# Fitting a minibinder to a charged face of mono-oxygenase ydhR

This site on mono-oxygenase ydhR, from Alphaproteobacteria, posed a problem of mixed chemistry. Its largely helical surface interleaves acidic and basic side chains with alanines and aromatic rings, and a binder has to cover nonpolar patches without stranding the charges beside them.

Target sequence: MILEMVSFERPEGFSDADLLEDARSTVAKWRADPDLIRKHFARAEDGTIAGIYLWPDRAAAERAHDAEWVERFRARTGRTPRFAYFDIFMLIDNTADSVEEFPLD

Starting binder, 74 residues: MTLQEKVERYLKVLFGDEEAVAFQEAALTPEEQARAASLRAQIEALAPLVETGDPEILERLYDLLRAYWDLSDS

A model of the two together, with the target as the first chain:
């Protein structure tokens, strides 16, 4: 189980409404992704924008965010995305009434 | 998930959420829209065969569906 954070500076001239509209244009894609467990579209207190993804493995994350994706993202937004990866060893989901553990081998 | 389950997930959204799909396609370039229409036609031709569980059909649908859904990130 992997958490992926893709973060970037707010695209120039984008309002919060523009950010939401851009996110809306990708909803069908992310809802259809059979590997994606969860995605949060978020804004940090310092104004940094992030997509926060929960994937079953690193290969699923890298397939979704390959070099071609990075090139397109830079061309569309003028921003360079940063990637951070966290190996999840425990997940508590009170909505699902579940606790799951994942070996960190 | 099995390959069949992955294909069924992709198809469920493509055919079941027409408003969201139309909204997403409207954000594409005209070239990408034409490619989306071509991919959708090929997917629609094969989609009825998913129930057969034929591995060659499932792999072909998976490749088409991935190509279709990858358009939205351009």
């Amino acid at each position: 189980m992997i958490l992926e954070m893709v973060s970037f500076e707010r695209p120039e001239g984008f309002s919060d409404a523009d950010l939401l509209e851009d996110a809306r244009s990708t909803v069908a894609k992310w809802r259809a992704d059979p590997d994606l467990i969860r995605k949060h579209f978020a804004r940090a207190e310092d104004g940094t924008i992030a997509g926060i993804y929960l994937w079953p493995d690193r290969a699923a994350a890298e397939r979704a965010h390959d070099a071609e994706w990075v090139e397109r993202f830079r061309a569309r937004t003028g921003r360079t995305p940063r990637f951070a990866y966290f190996d999840i060893f425990m997940l508590i989901d009170n909505t699902a009434d579940s606790v799951e553990e994942f070996p960190l081998d | 998930m099995t390959l069949q389950e992955k294909v069924e997930r992709y198809l469920k959204v493509l055919f079941g959420d027409e408003e969201a799909v139309a909204f997403q396609e409207a954000a594409l370039t005209p070239e990408e829209q034409a490619r989306a229409a071509s991919l959708r036609a090929q997917i629609e031709a094969l989609a009825p065969l998913v129930e057969t569980g034929d591995p060659e059909i499932l792999e072909r649908l998976y490749d088409l569906l991935r190509a279709y859904w990858d358009l939205s990130d351009s």

All structures and binding outcomes here came from computation, and none was measured. Each variant was built on the baseline, the best design up to that point, and compared with it. The starting binder had no reliably predicted position on the target.

## 1. R9Y and F23V

These edits replaced the binder's Arg9 in helix 1 and Phe23 in helix 2, neither of which had assignable contacts. The variant's predicted affinity was lower than the baseline's, and it was dropped. Its placement remained uncertain, so contacts offered no explanation.

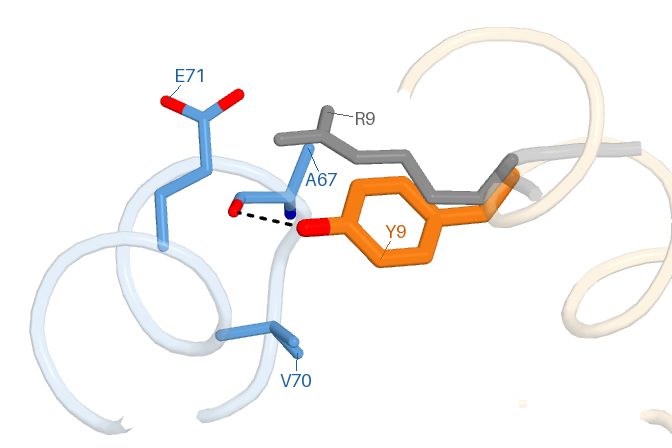
R9Y near target Ala67, Val70 and Glu71, with the old binder laid onto the new pose, the old side chain gray, the new one orange and target residues blue. Throughout, dashed lines are the polar contacts of just the one model drawn; a bond that most other predictions lack is treated as absent in the text.

## 2. M1I, R9I and D17I

Isoleucine replaced the binder's Met1, Arg9 and loop residue Asp17, all without known partners. The modelled interaction was undermined, and the starting design stayed. Trading charges for hydrophobic side chains had produced no dependable pose.

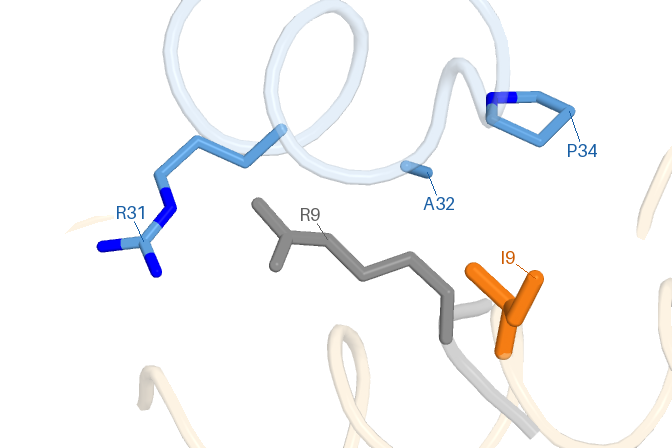
R9I with target Arg31, Ala32 and Pro34.

## 3. F23R and Q24L

The binder's Phe23 and Gln24, neighbors in helix 2, likewise had no established contacts. Predicted binding improved under these edits, which were carried forward. A defined pose emerged: Arg23 formed a salt bridge with target Glu21 and rested against Arg24 and Ser25, while Leu24 lay against target Lys29. A charge pair beside a nonpolar contact plausibly anchored the helix, though neither edit was tested alone.

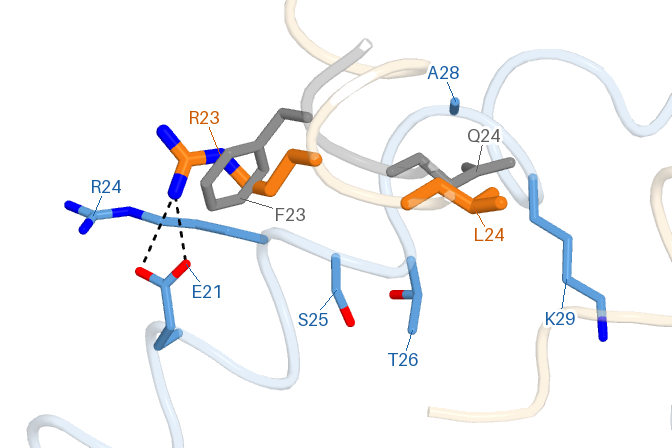
F23R and Q24L with target Glu21, Arg24, Ser25, Thr26, Ala28 and Lys29.

## 4. K6H, V13I and S74R

In binder helix 1, Lys6 touched target Pro34, and Val13 covered target Ala28, Arg31 and Ala32. The terminal Ser74 grazed target Asp22, Thr26 and Arg76. The edits shifted predicted binding unfavorably and were discarded. His6 and Ile13 kept the same partners. Arg74 paired with target Asp22 and hydrogen-bonded to Ser25, but approached Arg76, where repulsion may have offset those gains.

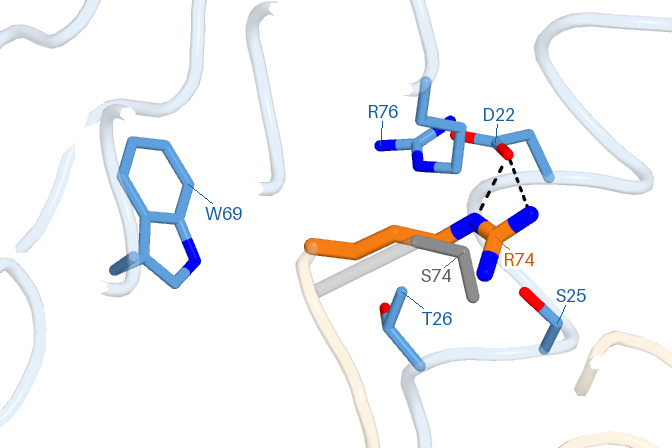
S74R with target Asp22, Ser25, Thr26, Trp69 and Arg76.

## 5. R9E and D17W

The binder's Arg9 hydrogen-bonded to the backbone of target Arg31 and leaned on Pro34, while binder Asp17 brushed Arg31. Computed affinity fell below the baseline's, and neither edit was kept. The pose became unreliable. Glutamate cannot donate arginine's hydrogen bond, a possible cause, although the bulky tryptophan could also have interfered.

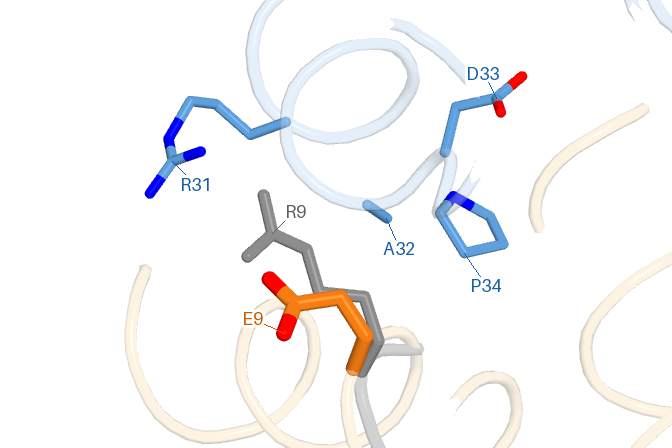
R9E with target Arg31, Ala32, Asp33 and Pro34.

## 6. R9H

This edit altered only the binder's Arg9, with its hold on target Arg31 and Pro34. The predicted interaction weakened, and the baseline stood. Again no settled pose remained, suggesting that this baseline relied on arginine's reach or charge to locate helix 1.

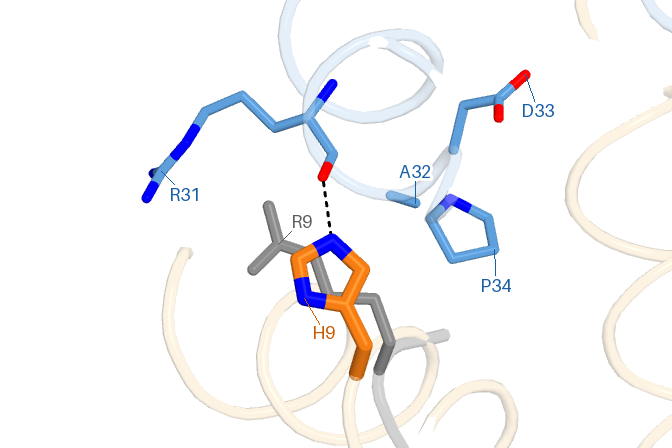
R9H with target Arg31, Ala32, Asp33 and Pro34.

## 7. Y10H and A20R

The binder's Tyr10 covered target Ala32 and Pro34, and its Ala20 sat against target Ala28. Predicted binding was severely impaired, and the variant was rejected. It could no longer be placed with confidence. Both edits made nonpolar contacts more polar, and either might have been responsible.

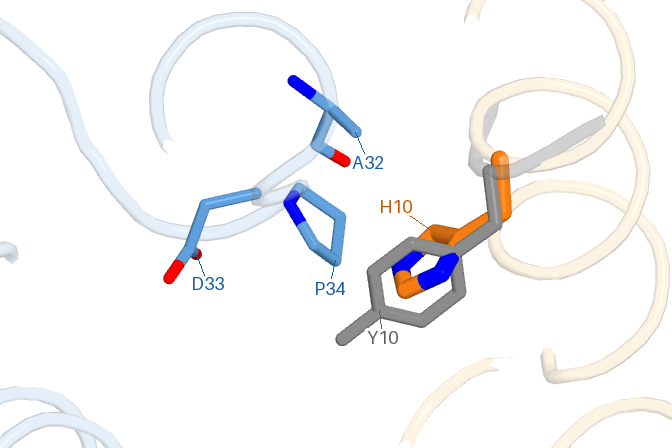
Y10H with target Ala32, Asp33 and Pro34, the variant laid onto the earlier design's pose.

## 8. L24F

The binder's Leu24 rested on target Lys29. Phenylalanine there shifted predicted binding favorably and entered the baseline. Phe24 kept the same partner, although binder Ser72 stopped packing against it. The ring probably offered a broader surface to the lysine's hydrocarbon stem.

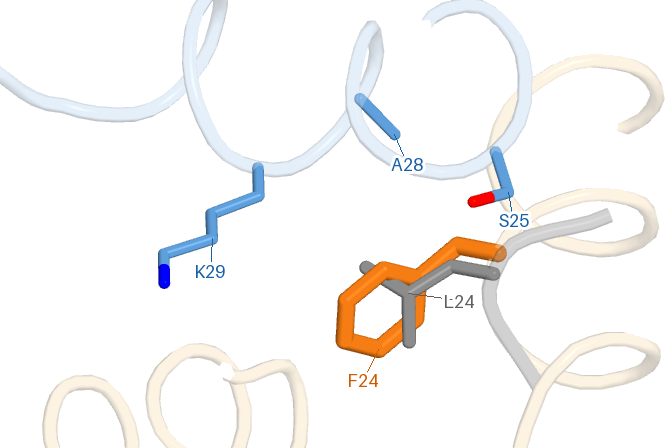
L24F with target Ser25, Ala28 and Lys29.

## 9. Y62I and S74V

Tyr62, in binder helix 4, skimmed target Arg63. Binder Ser74 hydrogen-bonded to target Asp22, touched Thr26, and bonded through its backbone to Lys29 and Trp30. The variant's expected affinity was lower, so it was set aside. Ile62 had no lasting contact, and binder Arg66 lost its bond to the backbone of target Arg63. Val74 retained Thr26 and Trp30 but lost Asp22 and Lys29, suggesting a cost to removing the hydroxyl.

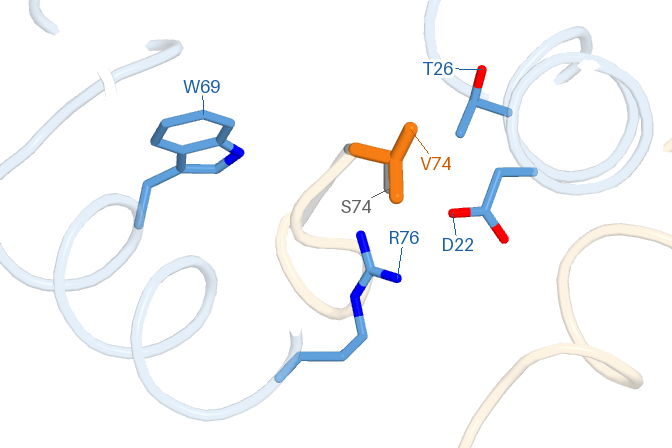
S74V with target Asp22, Thr26, Trp69 and Arg76.

## 10. D17E and S72G

The binder's Asp17 formed a salt bridge with target Arg31, and the backbone of binder Ser72 bonded to target Lys29. The modelled interaction strengthened, and both edits were adopted. Glu17 kept the bridge and also packed against Arg31, perhaps helped by its extra methylene. Gly72 preserved the bond to Lys29, while binder Asp73 lost a backbone bond to target Trp69.

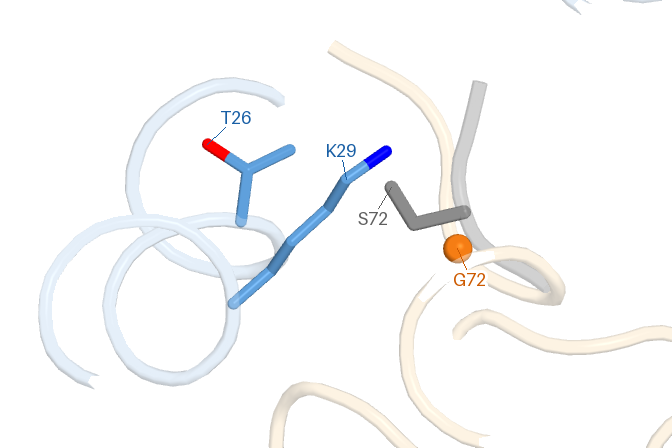
S72G with target Thr26 and Lys29.

## 11. D73G and S74N

In the binder's tail, Asp73 touched and hydrogen-bonded to target Trp69. Ser74 lay against target Trp30, its backbone bonded to Arg76. Binding was predicted to improve, making this the baseline. Gly73 made backbone bonds to target Lys29, Trp69 and Arg76. Asn74 hydrogen-bonded to target Asp22, touched Phe73, and bonded through its backbone to Trp30 and Lys39. Glycine's flexibility may have let the tail settle among these polar groups.

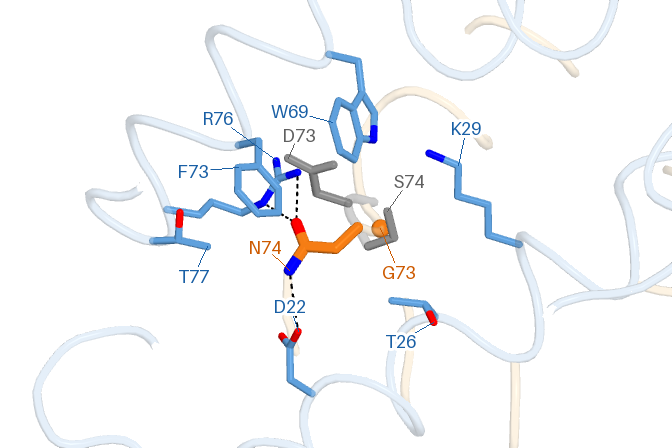
S74N and D73G with target Asp22, Thr26, Lys29, Trp69, Phe73, Arg76 and Thr77.

## 12. M1K, D70G and G72S

The binder's Met1 touched target Pro34, while the backbones of its Asp70 and Gly72 bonded to target Arg72 and Lys29, respectively. Together the edits moved computed binding favorably and were retained. Lys1 added a bond to the Pro34 backbone, and Ser72 kept Lys29. Gly70 only grazed target Arg72, which instead gained a salt bridge from binder Glu32 and a backbone bond from binder Leu71. These gains apparently outweighed some lost tail contacts.

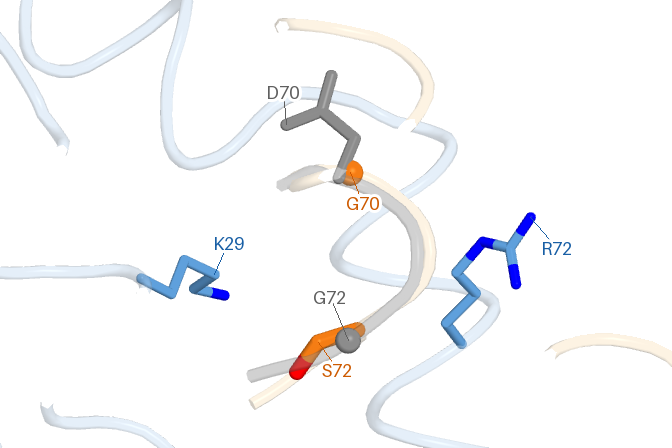
G72S and D70G with target Lys29 and Arg72.

## 13. G73D and N74Q

The backbone of binder Gly73 bonded to target Arg76. Binder Asn74 hydrogen-bonded to target Asp22 and Arg76, touched Thor26's side chain, and bonded through its backbone to Lys29. Predicted affinity was lower, and the baseline was unchanged. Asp73 gained a salt bridge with Arg76 and other contacts, but Gln74 lost the bonds to Asp22 and Arg76, and binder Lys1 lost its bond to target Pro34. The longer amide may have fitted less well.

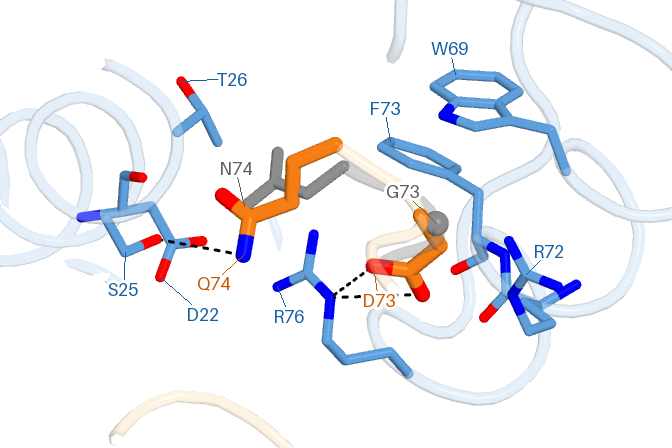
N74Q and G73D with target Asp22, Ser25, Thr26, Trp69, Arg72, Phe73 and Arg76.

## 14. S38E, L65N and W69F

Ser38 in binder helix 3 and Leu65 in helix 4 had no persistent target contacts, whereas binder Trp69 covered target Ala28, Lys29 and Ala32. The predicted interaction grew stronger, and all three edits were carried forward. Phe69 covered the same patch, Glu38 and Asn65 stayed off the interface, and binder Arg66 gained a salt bridge with target Asp66. The smaller ring may have seated helix 4 better, but indirect effects of the other edits were equally possible.

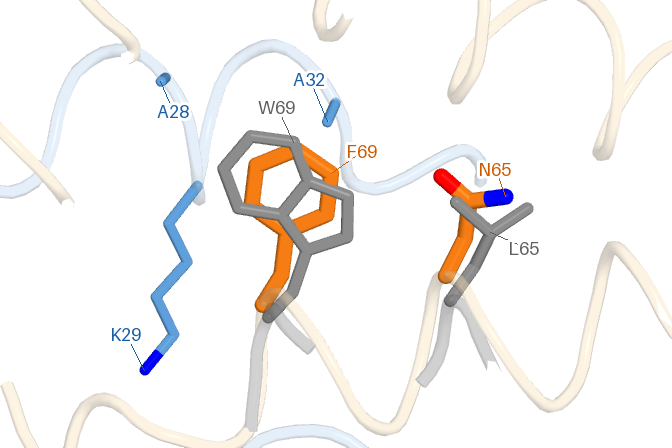
W69F and L65N with target Ala28, Lys29 and Ala32.

## 15. R66K and L71M

The binder's Arg66 paired with target Asp66 and bonded to the Arg63 backbone, while the backbone of binder Leu71 bonded to target Arg72. Modelled binding was impaired, and the edits were dropped. Lys66 and Met71 made only glancing contact with Arg63 and Arg72, respectively. Lysine kept the charge, but probably could not match the reach and bonding geometry of arginine's guanidinium group.

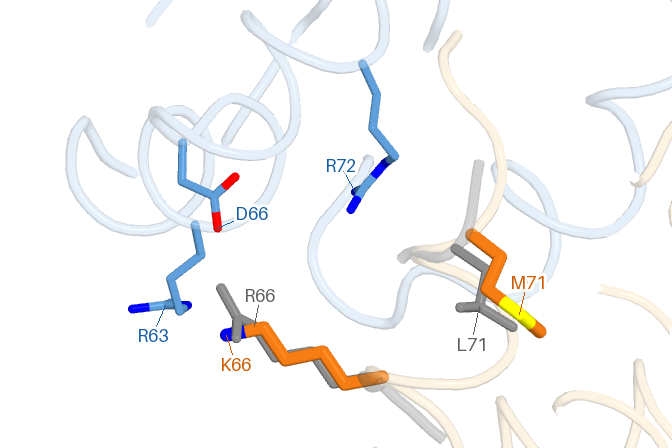
R66K and L71M with target Arg63, Asp66 and Arg72.

## 16. R9H, A20E and G73S

Binder Arg9 bonded to the backbone of target Arg31, close to its like charge, and touched Ala32 and Pro34. Binder Ala20 met target Ala28, and Gly73 grazed target Trp69, Arg72, Phe73 and Arg76. The edits left predicted binding about where it was and were not adopted. His9 preserved the bond and packing, Glu20 paired with target Arg31, and Ser73 bonded to target Trp69 and Arg76. Histidine was tolerated here, unlike in variant 6, perhaps because other contacts now held the pose.

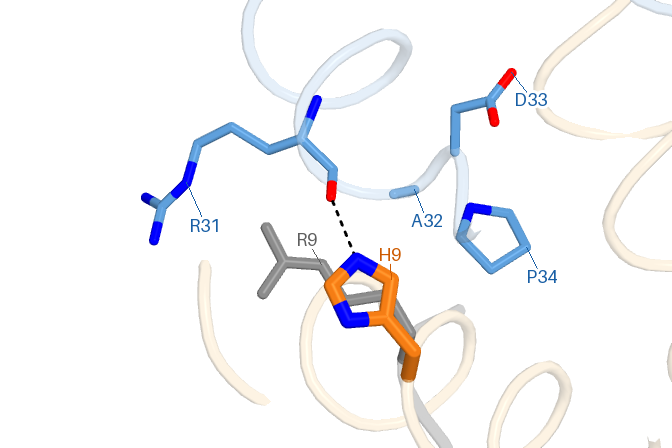
R9H with target Arg31, Ala32, Asp33 and Pro34.

## 17. F69H and L71I

The binder's Phe69 covered target Ala28, Lys29 and Ala32, and its Leu71 backbone bonded to target Arg72. Computed affinity was far lower, and the variant was discarded. His69 lost Ala28, and Ile71 scarcely reached Arg72. Binder Arg66 lost its salt bridge, and binder Ser72 its bond to Lys29. A polar ring on a nonpolar patch, or a beta-branched residue at the helix end, may have displaced helix 4.

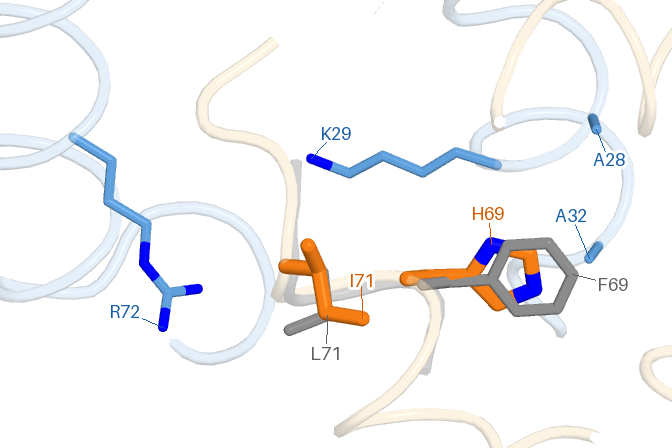
F69H and L71I with target Ala28, Lys29, Ala32 and Arg72.

## 18. E32I and S72R

Glu32, in binder helix 3, paired with target Arg72, and the backbone of binder Ser72 bonded to target Lys29. The interaction was predicted to weaken, so the baseline held. Ile32 had no stable contact. The new binder Arg72 kept Lys29 and reached target Asp22, Ser25 and Thr26, but came near Arg76. As in variant 4, repulsion may have contributed, here alongside a lost salt bridge.

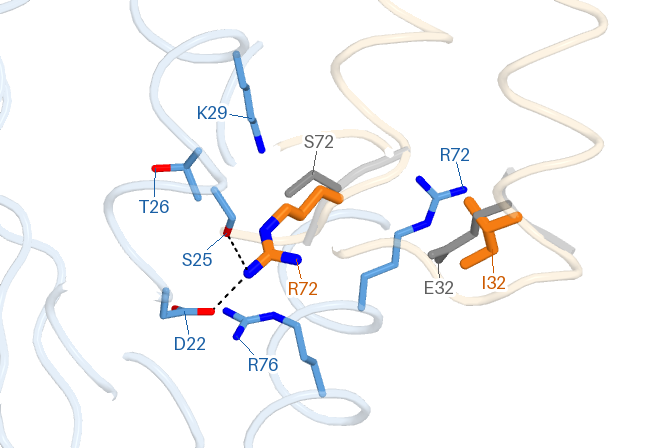
S72R and E32I with target Asp22, Ser25, Thr26, Lys29, Arg72 and Arg76.

## 19. R9K and N74D

Binder Arg9 held the backbone of target Arg31 and touched Ala32 and Pro34, while binder Asn74 linked target Asp22 and Arg76. Predicted binding suffered, and neither edit was kept. Lys9 bonded to the backbone of target Asp33 instead and lost the packing. Asp74 paired with Arg76 but sat near Asp22, suggesting that either charge at this position met a repelling neighbor.

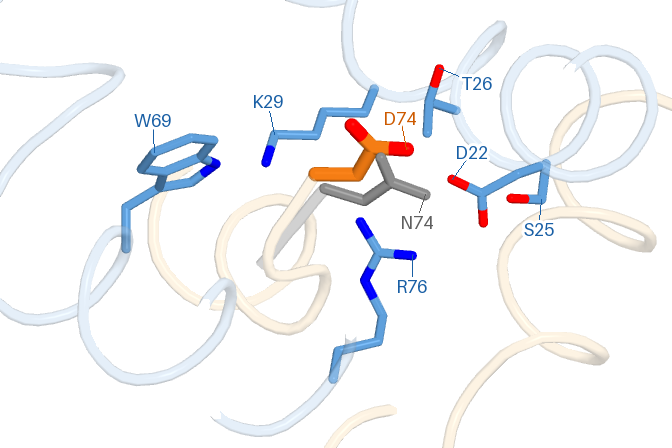
N74D with target Asp22, Ser25, Thr26, Lys29, Trp69 and Arg76.

## What the predictions favored

The best design overall was variant 14, with a confidently modelled interface and far better predicted binding than the start.

Final binder: KTLQEKVERYLKVLFGEEEAVARFEAALTPEEQARAAELRAQIEALAPLVETGDPEILERLYDLNRAYFGLSGN

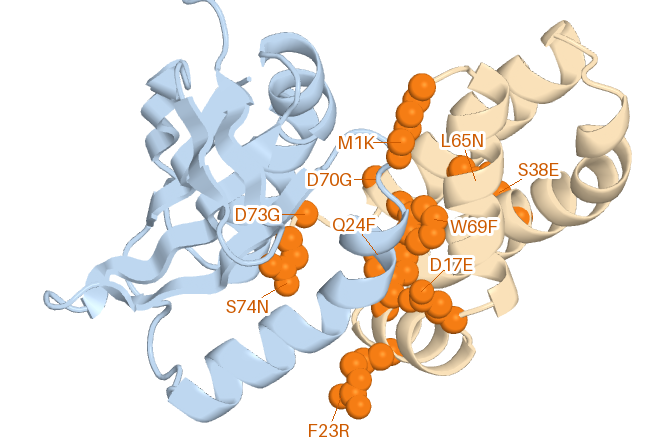
The whole final complex, with the target pale blue, the binder pale orange and side chains that differ from the start as orange spheres.

The predictions favored nonpolar cover over target Ala28, Lys29, Ala32 and Pro34, supplied by binder Tyr10, Val13, Ala20, Phe24 and Phe69. Around that core, they favored matched charges: binder Glu17 with target Arg31, Arg23 with Glu21, Glu32 with Arg72, and Arg66 with Asp66. Arginine at binder position 9 offered a backbone hydrogen bond and packing together. The tail did best with small residues at 72 and 73 and a short, neutral amide at 74, between target Asp22 and Arg76.

The predictions argued against histidine at binder positions 10 and 69, lysine in place of Arg9 or Arg66, arginine at 72, and either charge at 74. Those warnings came from combined edits and remained inferences. Only the gain from L24F and the early loss from R9H were isolated.